A nanobody against a cyanobacterial acyl carrier protein

The surface that the nanobody covered on its target, an acyl carrier protein from Cyanophyceae, consisted of a short helical stretch and the loops around it, mixing charged and polar side chains with leucine and proline. All structures and binding effects described here were computed rather than measured, and may be mistaken.

The target sequence was: MWRSLKNFFSSLWTYSDLSPDLRMRGRVNKALRHRPNLTVTEWHQTLWQSHEVAEVISEFVYQKMRAYSGVEFGRVRPGDRLNEDLHLPLICWFDWESSFCEEFYNSFGIDLEMAFDAGEFTTLGDLVLFLNRQLLSVNHS

The starting nanobody sequence was: QVQLVESGGGLVQAGGSLRLSCAASGSISSFLILGWYRQAPGKQRELVAAILSDGYINYADSVKGRFTLSRDNAKNTVYLQMNSLKPEDTAVYYCNVKGKHRYWGQGTQVTVSS

Backbone model:
Amino acid sequence: MWRSLKNFFSSLWTYSDLSPDLRMRGRVNKALRHRPNLTVTEWHQTLWQSHEVAEVISEFVYQKMRAYSGVEFGRVRPGDRLNEDLHLPLICWFDWESSFCEEFYNSFGIDLEMAFDAGEFTTLGDLVLFLNRQLLSVNHS
Amino acid sequence: QVQLVESGGGLVQAGGSLRLSCAASGSISSFLILGWYRQAPGKQRELVAAILSDGYINYADSVKGRFTLSRDNAKNTVYLQMNSLKPEDTAVYYCNVKGKHRYWGQGTQVTVSS
């Protein structure tokens, strides 16, 4: 998925319109602050390993979503809703999905292009399990 | 410097129930992660259930709906209620707590006969 020139020209906004909503990012992190902030290893071992999620998948999600959203991802749980709890459309860079798919391809050789739509996932768990299924289907074929 | 003592293991027929207890020598309210692991002969140790300091609980898929993790902070004790036991649940069960350091109990044997 390429950022289209049509979207760029129709969105000749100020730089701030293309930037993450830093107030909302602060609110999301504040809402999560009471939770323990797990390291990526603890996050994998405690939340994902028991669901047959490969460590490389949970690590990818942890690092990339932390980078795109600015959320302390060690506090995020599988049941957190991407839109209603984490507010990803507001707090991530506006074209983060394209970067996410490109980095996933660079890491795993798997093209998510037409299958990936963050709006189709309700929770973080839905996203992680989807990605893990993509990895497992390639490794078994 | 935390000591963990598991109890409640034993032999039980398939479909039966057991309740494991893990008594800690110190306050469990200060730990980040409290949980149970198990290791069957010839297999790797696997997480059964974990509770985080904020009350979030994760269960392994193989035990979800059958096992219930709970804690009693006043007694510094973590519990695992195991219902509808299957022969594949046979393992040594280990209590684990993680704060700044990770501590393990010595384990308690659970054997489920068919």

Residues were numbered sequentially along each chain, without an antibody numbering scheme. In the starting model, the binder's CDR1 placed Leu32 against target Pro36 and Leu38, and Ile33 against target Thr46. From CDR2, Leu52, Asp54 and Tyr56 covered target Arg35, Pro36, Leu47, Arg77 and Pro78, while CDR3 Lys98 formed a salt bridge with target Glu42. This design was the first to serve as the current lead, on which each variant was built and against which it was judged.

The variant carrying p.Tyr59Ser and p.Lys100Asp was predicted to bind the target more tightly than the current lead, and replaced it. Binder position 59, in CDR2, only grazed target Ser50 and His51 before and after, and position 100, in CDR3, made no lasting contact in either form. Binder Ile33 gained packing against target Glu42, but the contacts did not reveal which swap helped.

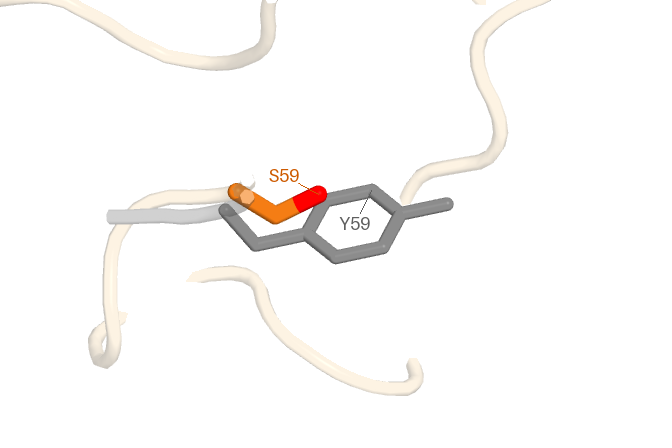
The p.Tyr59Ser swap, with the old side chain gray and the new one orange; target residues, blue in the close-ups, were too distant to be drawn here. Dashes in these pictures mark polar contacts in a single prediction; the description keeps to bonds found in a majority of the models.

Together, p.Ile33His in CDR1 and p.Ala50Val in CDR2 were computed to disfavor binding, and were discarded. Ile33 had lain against target Leu38, Glu42 and Thr46, whereas histidine retained only Thr46. Valine, like alanine, scarcely reached Thr46, and the binder's framework Leu47 lost its hold on that residue. A flat, polar ring may have fitted less well than a branched hydrocarbon.

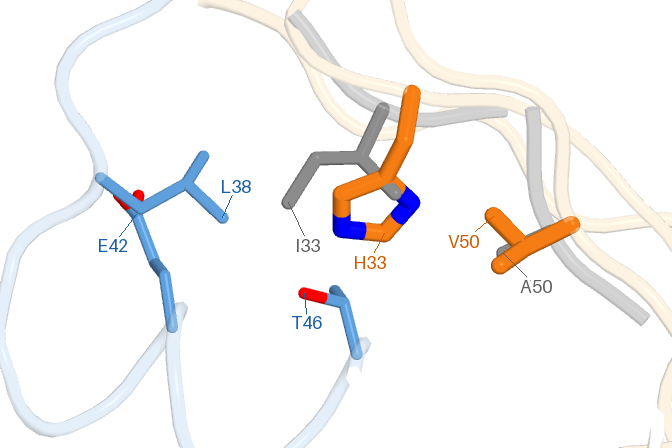
The p.Ile33His and p.Ala50Val swaps beside target Leu38, Glu42 and Thr46.

Relative to the current lead, p.Ile33His with p.Asp54Tyr seemed in the model to disfavor complex formation strongly, and the lead stood. The variant could not be placed reliably on the target, so its contacts were unknown. It again lacked the isoleucine, and also had a bulky neutral ring where the small, acidic Asp54 had rested against target Arg35 and Pro36.

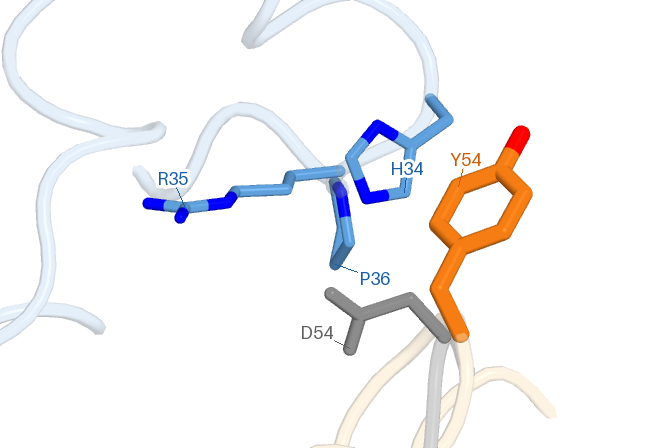
The p.Asp54Tyr swap, laid onto the earlier pose, near target His34, Arg35 and Pro36.

Predicted engagement of the target by the p.Tyr56Lys and p.Arg102Ser variant waned sharply, leaving no dependable pose and no change of lead. Binder Tyr56 had packed against target Leu47 and Arg77, while CDR3 Arg102 had merely brushed target Gln45. Trading an aromatic ring for a positive charge beside an arginine was the likelier cause, although the swaps were not separated.

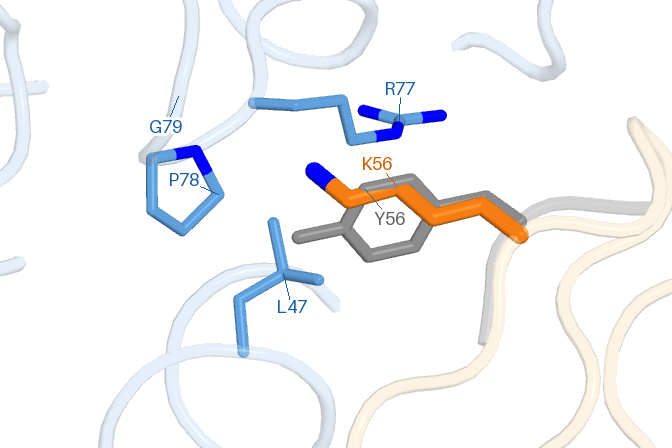
The p.Tyr56Lys swap, laid onto the earlier pose, near target Leu47, Arg77, Pro78 and Gly79.

The complex with the p.Ile33Val and p.Tyr56His variant was expected to be far weaker than that of the current lead, which was kept. No trustworthy arrangement emerged. Both swaps shrank side chains that packed on the target, Ile33 around Leu38 and Thr46, and Tyr56 against Leu47 and Arg77, so either could have loosened the fit.

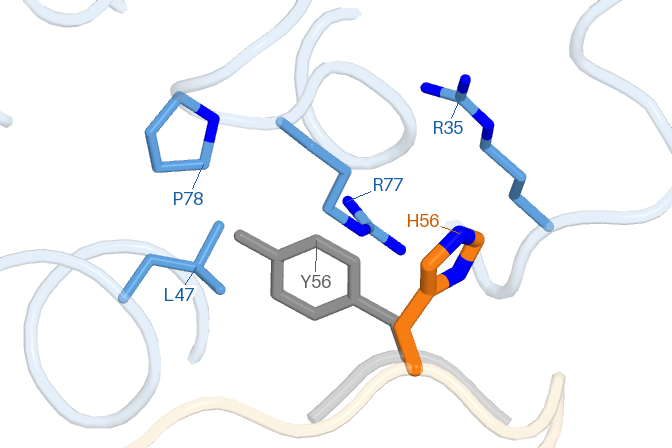
The p.Tyr56His swap, laid onto the earlier pose, near target Arg35, Leu47, Arg77 and Pro78.

The pair p.Ala50Leu and p.Gly99Asp had a roughly neutral influence on predicted binding, and was not retained. Leucine reached target Thr46, while aspartate in CDR3 gave up glycine's faint contact with target Glu42. Binder Leu52, Asp54 and Tyr56 gained contacts with target Thr46, Arg77 and Pro78, respectively, but binder Ile33, Leu47 and Leu52 lost theirs with Glu42, Thr46 and Pro36. Gains and losses apparently cancelled.

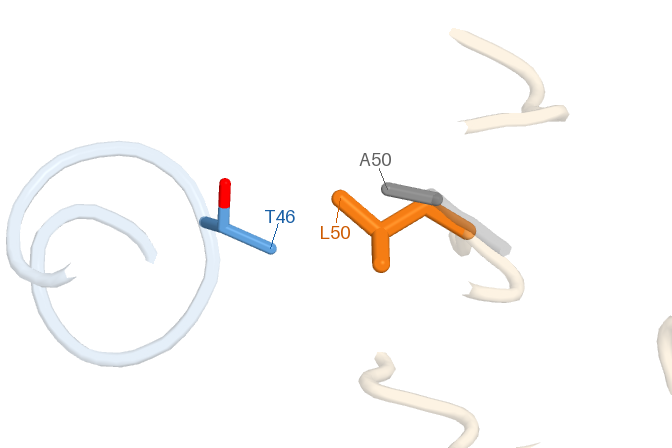
The p.Ala50Leu swap beside target Thr46.

Compared with the current lead, p.Leu32Lys appeared to favor the modelled complex greatly, and this variant became the lead. Lysine preserved leucine's packing on target Pro36 and added a salt bridge to target Glu42. The effect belonged to this swap alone, probably because lysine offered both a hydrocarbon stem for the proline and a positive tip for the carboxylate.

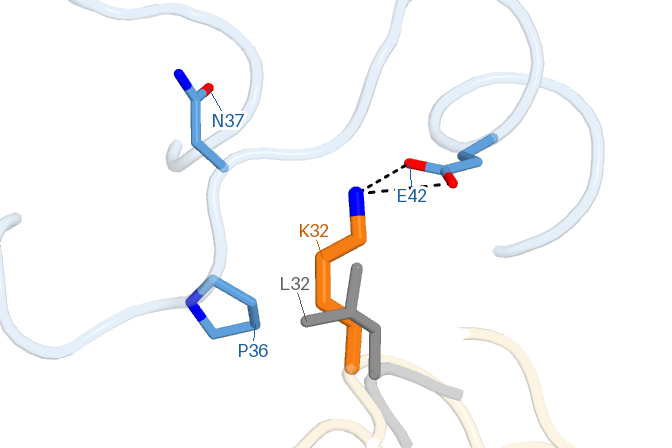
The p.Leu32Lys swap with target Pro36, Asn37 and Glu42.

With p.Ile33Met and p.Asp54Tyr, computed engagement of the target fell steeply, and both swaps were dropped. The model settled on no credible pose. Methionine kept position 33 hydrophobic but lacked the branching of the isoleucine that had met target Leu38 and Glu42, and tyrosine again removed the acid beside target Arg35.

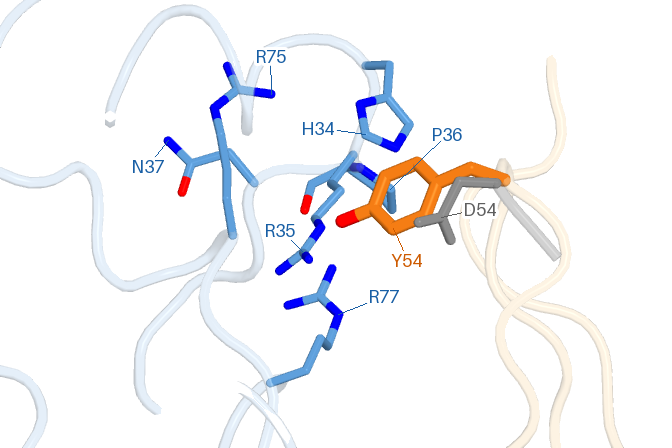
The p.Asp54Tyr swap, laid onto the earlier pose, among target His34, Arg35, Pro36, Asn37, Arg75 and Arg77.

The p.Asp54His variant was predicted to bind much less tightly than the current lead, and was set aside. This swap alone sufficed to leave the pose uncertain. Aspartate had lain against target Arg35 and Pro36, in an arginine-rich region that presumably suited a carboxylate better than a largely neutral ring.

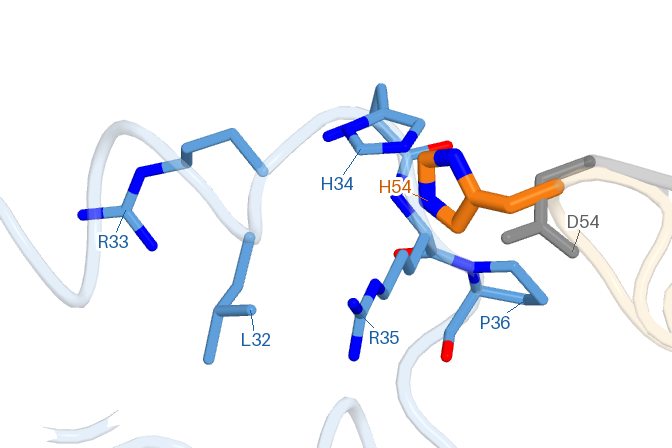
The p.Asp54His swap, laid onto the earlier pose, near target Leu32, Arg33, His34, Arg35 and Pro36.

Within the binding loops, p.Asp54Asn and p.Lys98His were calculated to disfavor binding heavily, so the lead was unchanged. No reliable placement was found. Asparagine kept aspartate's size near target Arg35 without its charge, while histidine replaced the lysine that had bridged to target Glu42. Lost charge pairing on either side could have been responsible.

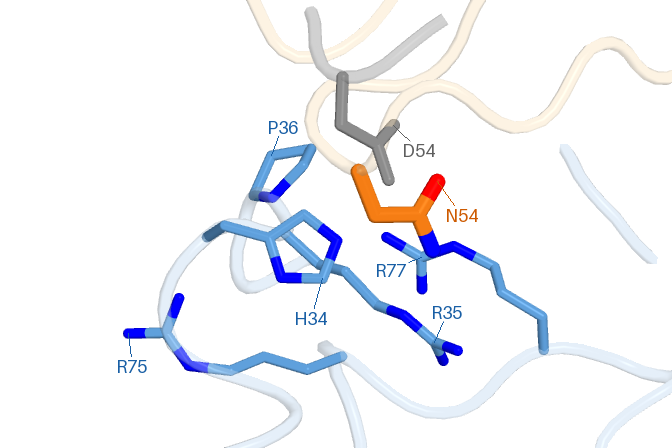
The p.Asp54Asn swap, laid onto the earlier pose, near target His34, Arg35, Pro36, Arg75 and Arg77.

Against the current lead, p.Leu52Phe with p.Tyr56Phe seemed to impair predicted complex formation severely, and went no further. The resulting pose was too uncertain to interpret. Binder Leu52 had sat against target Pro36 and Arg77, where a ring may have been too bulky, and phenylalanine at 56 lacked the hydroxyl of the tyrosine beside target Leu47 and Arg77.

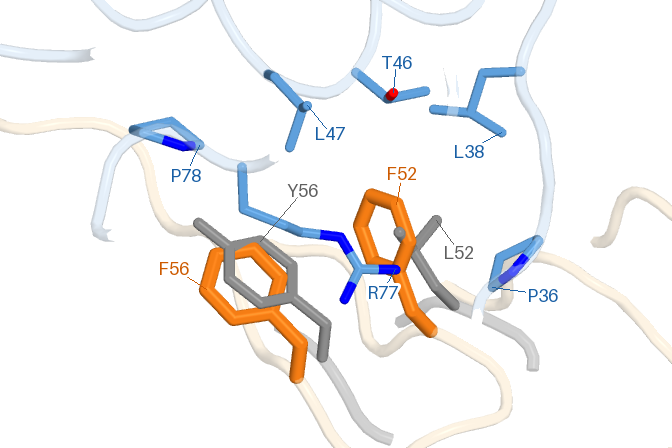
The p.Leu52Phe and p.Tyr56Phe swaps with target Pro36, Leu38, Thr46, Leu47, Arg77 and Pro78.

Modelled engagement by the p.Ser53Trp and p.Asp54Leu variant declined drastically, and it was rejected without a convincing pose. Binder Ser53 had only skimmed target Pro36, and tryptophan may have crowded that loop. Leucine, like every replacement for Asp54 so far, removed the negative charge next to target Arg35.

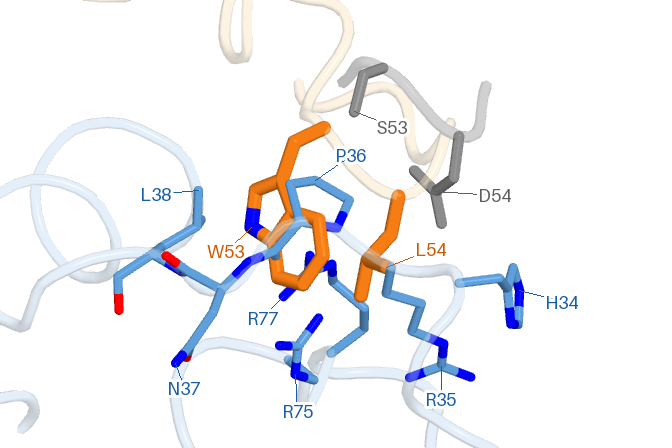
The p.Ser53Trp and p.Asp54Leu swaps, laid onto the earlier pose, near target His34 through Leu38, Arg75 and Arg77.

The complex with the p.Asp54Glu and p.Arg102Tyr variant was computed to be tighter than that of the current lead, and both swaps were carried forward. Glutamate kept the packing on target Arg35 and Pro36 and, being longer, formed a salt bridge with target Arg77. Tyrosine exchanged arginine's marginal contact with target Gln45 for packing and a hydrogen bond on Glu42. Binder Tyr56 gained target Pro78, while Leu52 left Pro36 and Lys98 lost its bridge to Glu42. Either swap could have contributed.

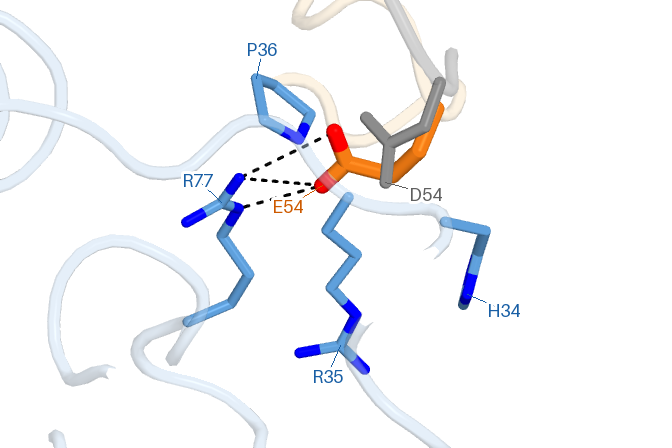
The p.Asp54Glu swap with target His34, Arg35, Pro36 and Arg77.

On its own, p.Tyr56Glu in CDR2 was predicted to disfavor binding strongly, and was not kept. The ring had spanned target Leu47, Arg77 and Pro78, and without it no secure pose was obtained. Even beside an arginine, an acid apparently could not substitute for that broad packing surface.

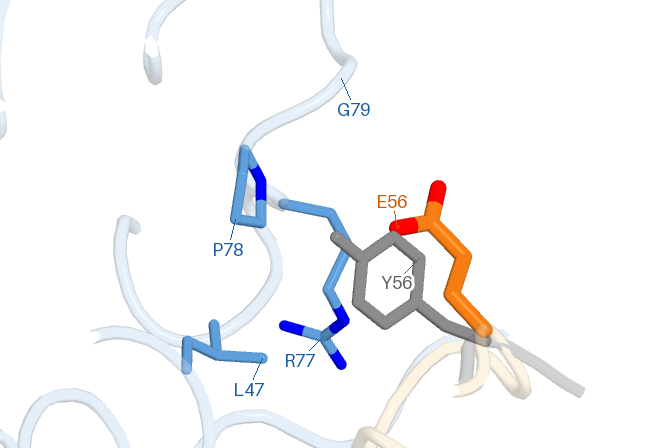
The p.Tyr56Glu swap, laid onto the earlier pose, near target Leu47, Arg77, Pro78 and Gly79.

Relative to the current lead, p.Tyr102Lys seemed to weaken the computed complex greatly, and tyrosine was retained. Its packing and hydrogen bond on target Glu42 vanished, and lysine found no stable partner. As with the earlier arginine, a flexible positive side chain here did not pair with the glutamate, suggesting that the ring's shape and hydroxyl mattered more.

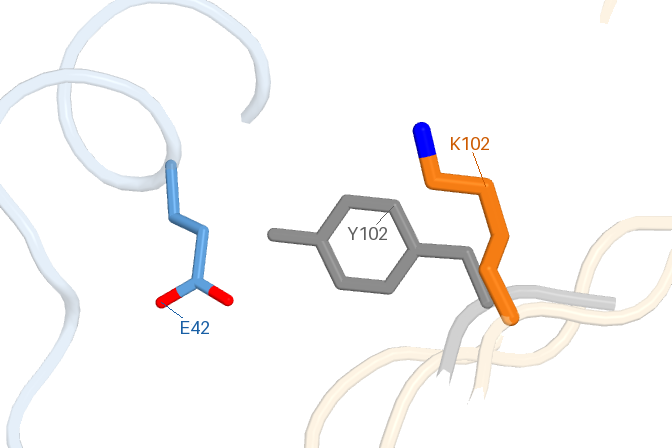
The p.Tyr102Lys swap beside target Glu42.

Expected engagement of the target by the p.Lys32Glu and p.Ser53Tyr variant dropped sharply, and the lead remained. Its position on the target was unresolved. Glutamate replaced the lysine that had bridged to target Glu42, plausibly turning attraction into repulsion, although added bulk at binder position 53, beside target Pro36, may also have hurt.

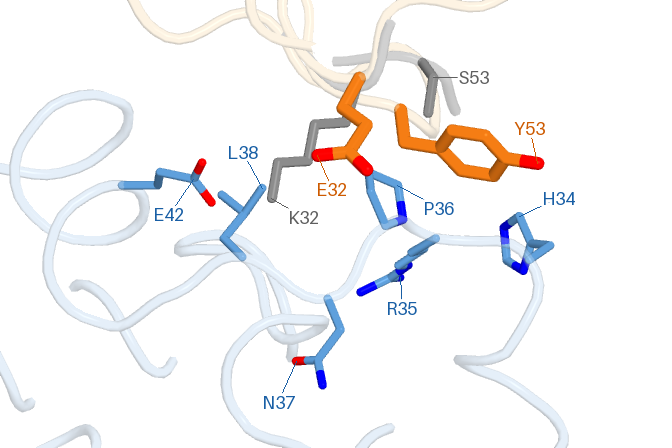
The p.Lys32Glu and p.Ser53Tyr swaps, laid onto the earlier pose, near target His34 through Leu38 and Glu42.

The variant carrying p.Lys32Leu and p.Glu54Asp was predicted to bind less tightly than the current lead, and was discarded. The restored residues still packed, leucine on target Pro36 and Leu38 and aspartate on Arg35 and Pro36, but the salt bridges from these positions to Glu42 and Arg77 disappeared. Binder Tyr102 also left Glu42, and Ile33 left Leu38. Renewed contacts of binder Lys98 with Glu42 and Leu52 with Pro36 evidently did not compensate.

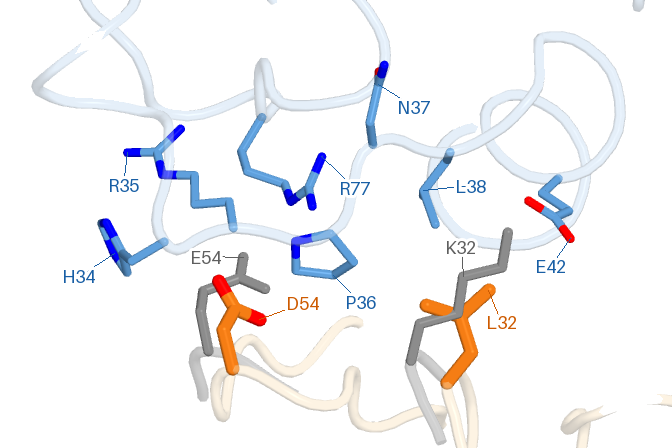
The p.Lys32Leu and p.Glu54Asp swaps with target His34 through Leu38, Glu42 and Arg77.

The best design overall therefore carried p.Leu32Lys, p.Asp54Glu, p.Tyr59Ser, p.Lys100Asp and p.Arg102Tyr. Its interface was modelled with confidence, and it was predicted to bind far better than the starting nanobody.

Its sequence was: QVQLVESGGGLVQAGGSLRLSCAASGSISSFKILGWYRQAPGKQRELVAAILSEGYINSADSVKGRFTLSRDNAKNTVYLQMNSLKPEDTAVYYCNVKGDHYYWGQGTQVTVSS

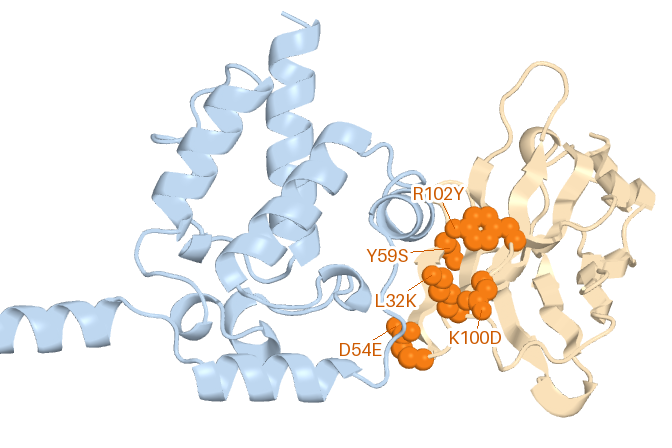
The final complex, with the target pale blue, the binder pale orange and the side chains differing from the start as orange spheres.

Overall, the predictions favored a binder that answered the target's charges with side chains that also packed. Target Glu42 was best met by lysine at binder position 32 and tyrosine at 102, and target Arg35 and Arg77 by an acid at 54, with glutamate in the best design. Binder Ile33, Leu52 and Tyr56 supplied hydrophobic and aromatic packing across target Leu38, Thr46, Leu47, Arg77 and Pro78. Binder Leu47, Asn58 and Asp61 were never varied, but covered target Thr46, Ser50 and His51, the latter two binder residues through hydrogen bonds. The predictions argued most directly against histidine at 54, glutamate at 56 and lysine at 102. On the weaker evidence of paired swaps, they also discouraged other uncharged residues at 54, other replacements for Tyr56 or Ile33, an acid at 32, and aromatic bulk at 52 or 53.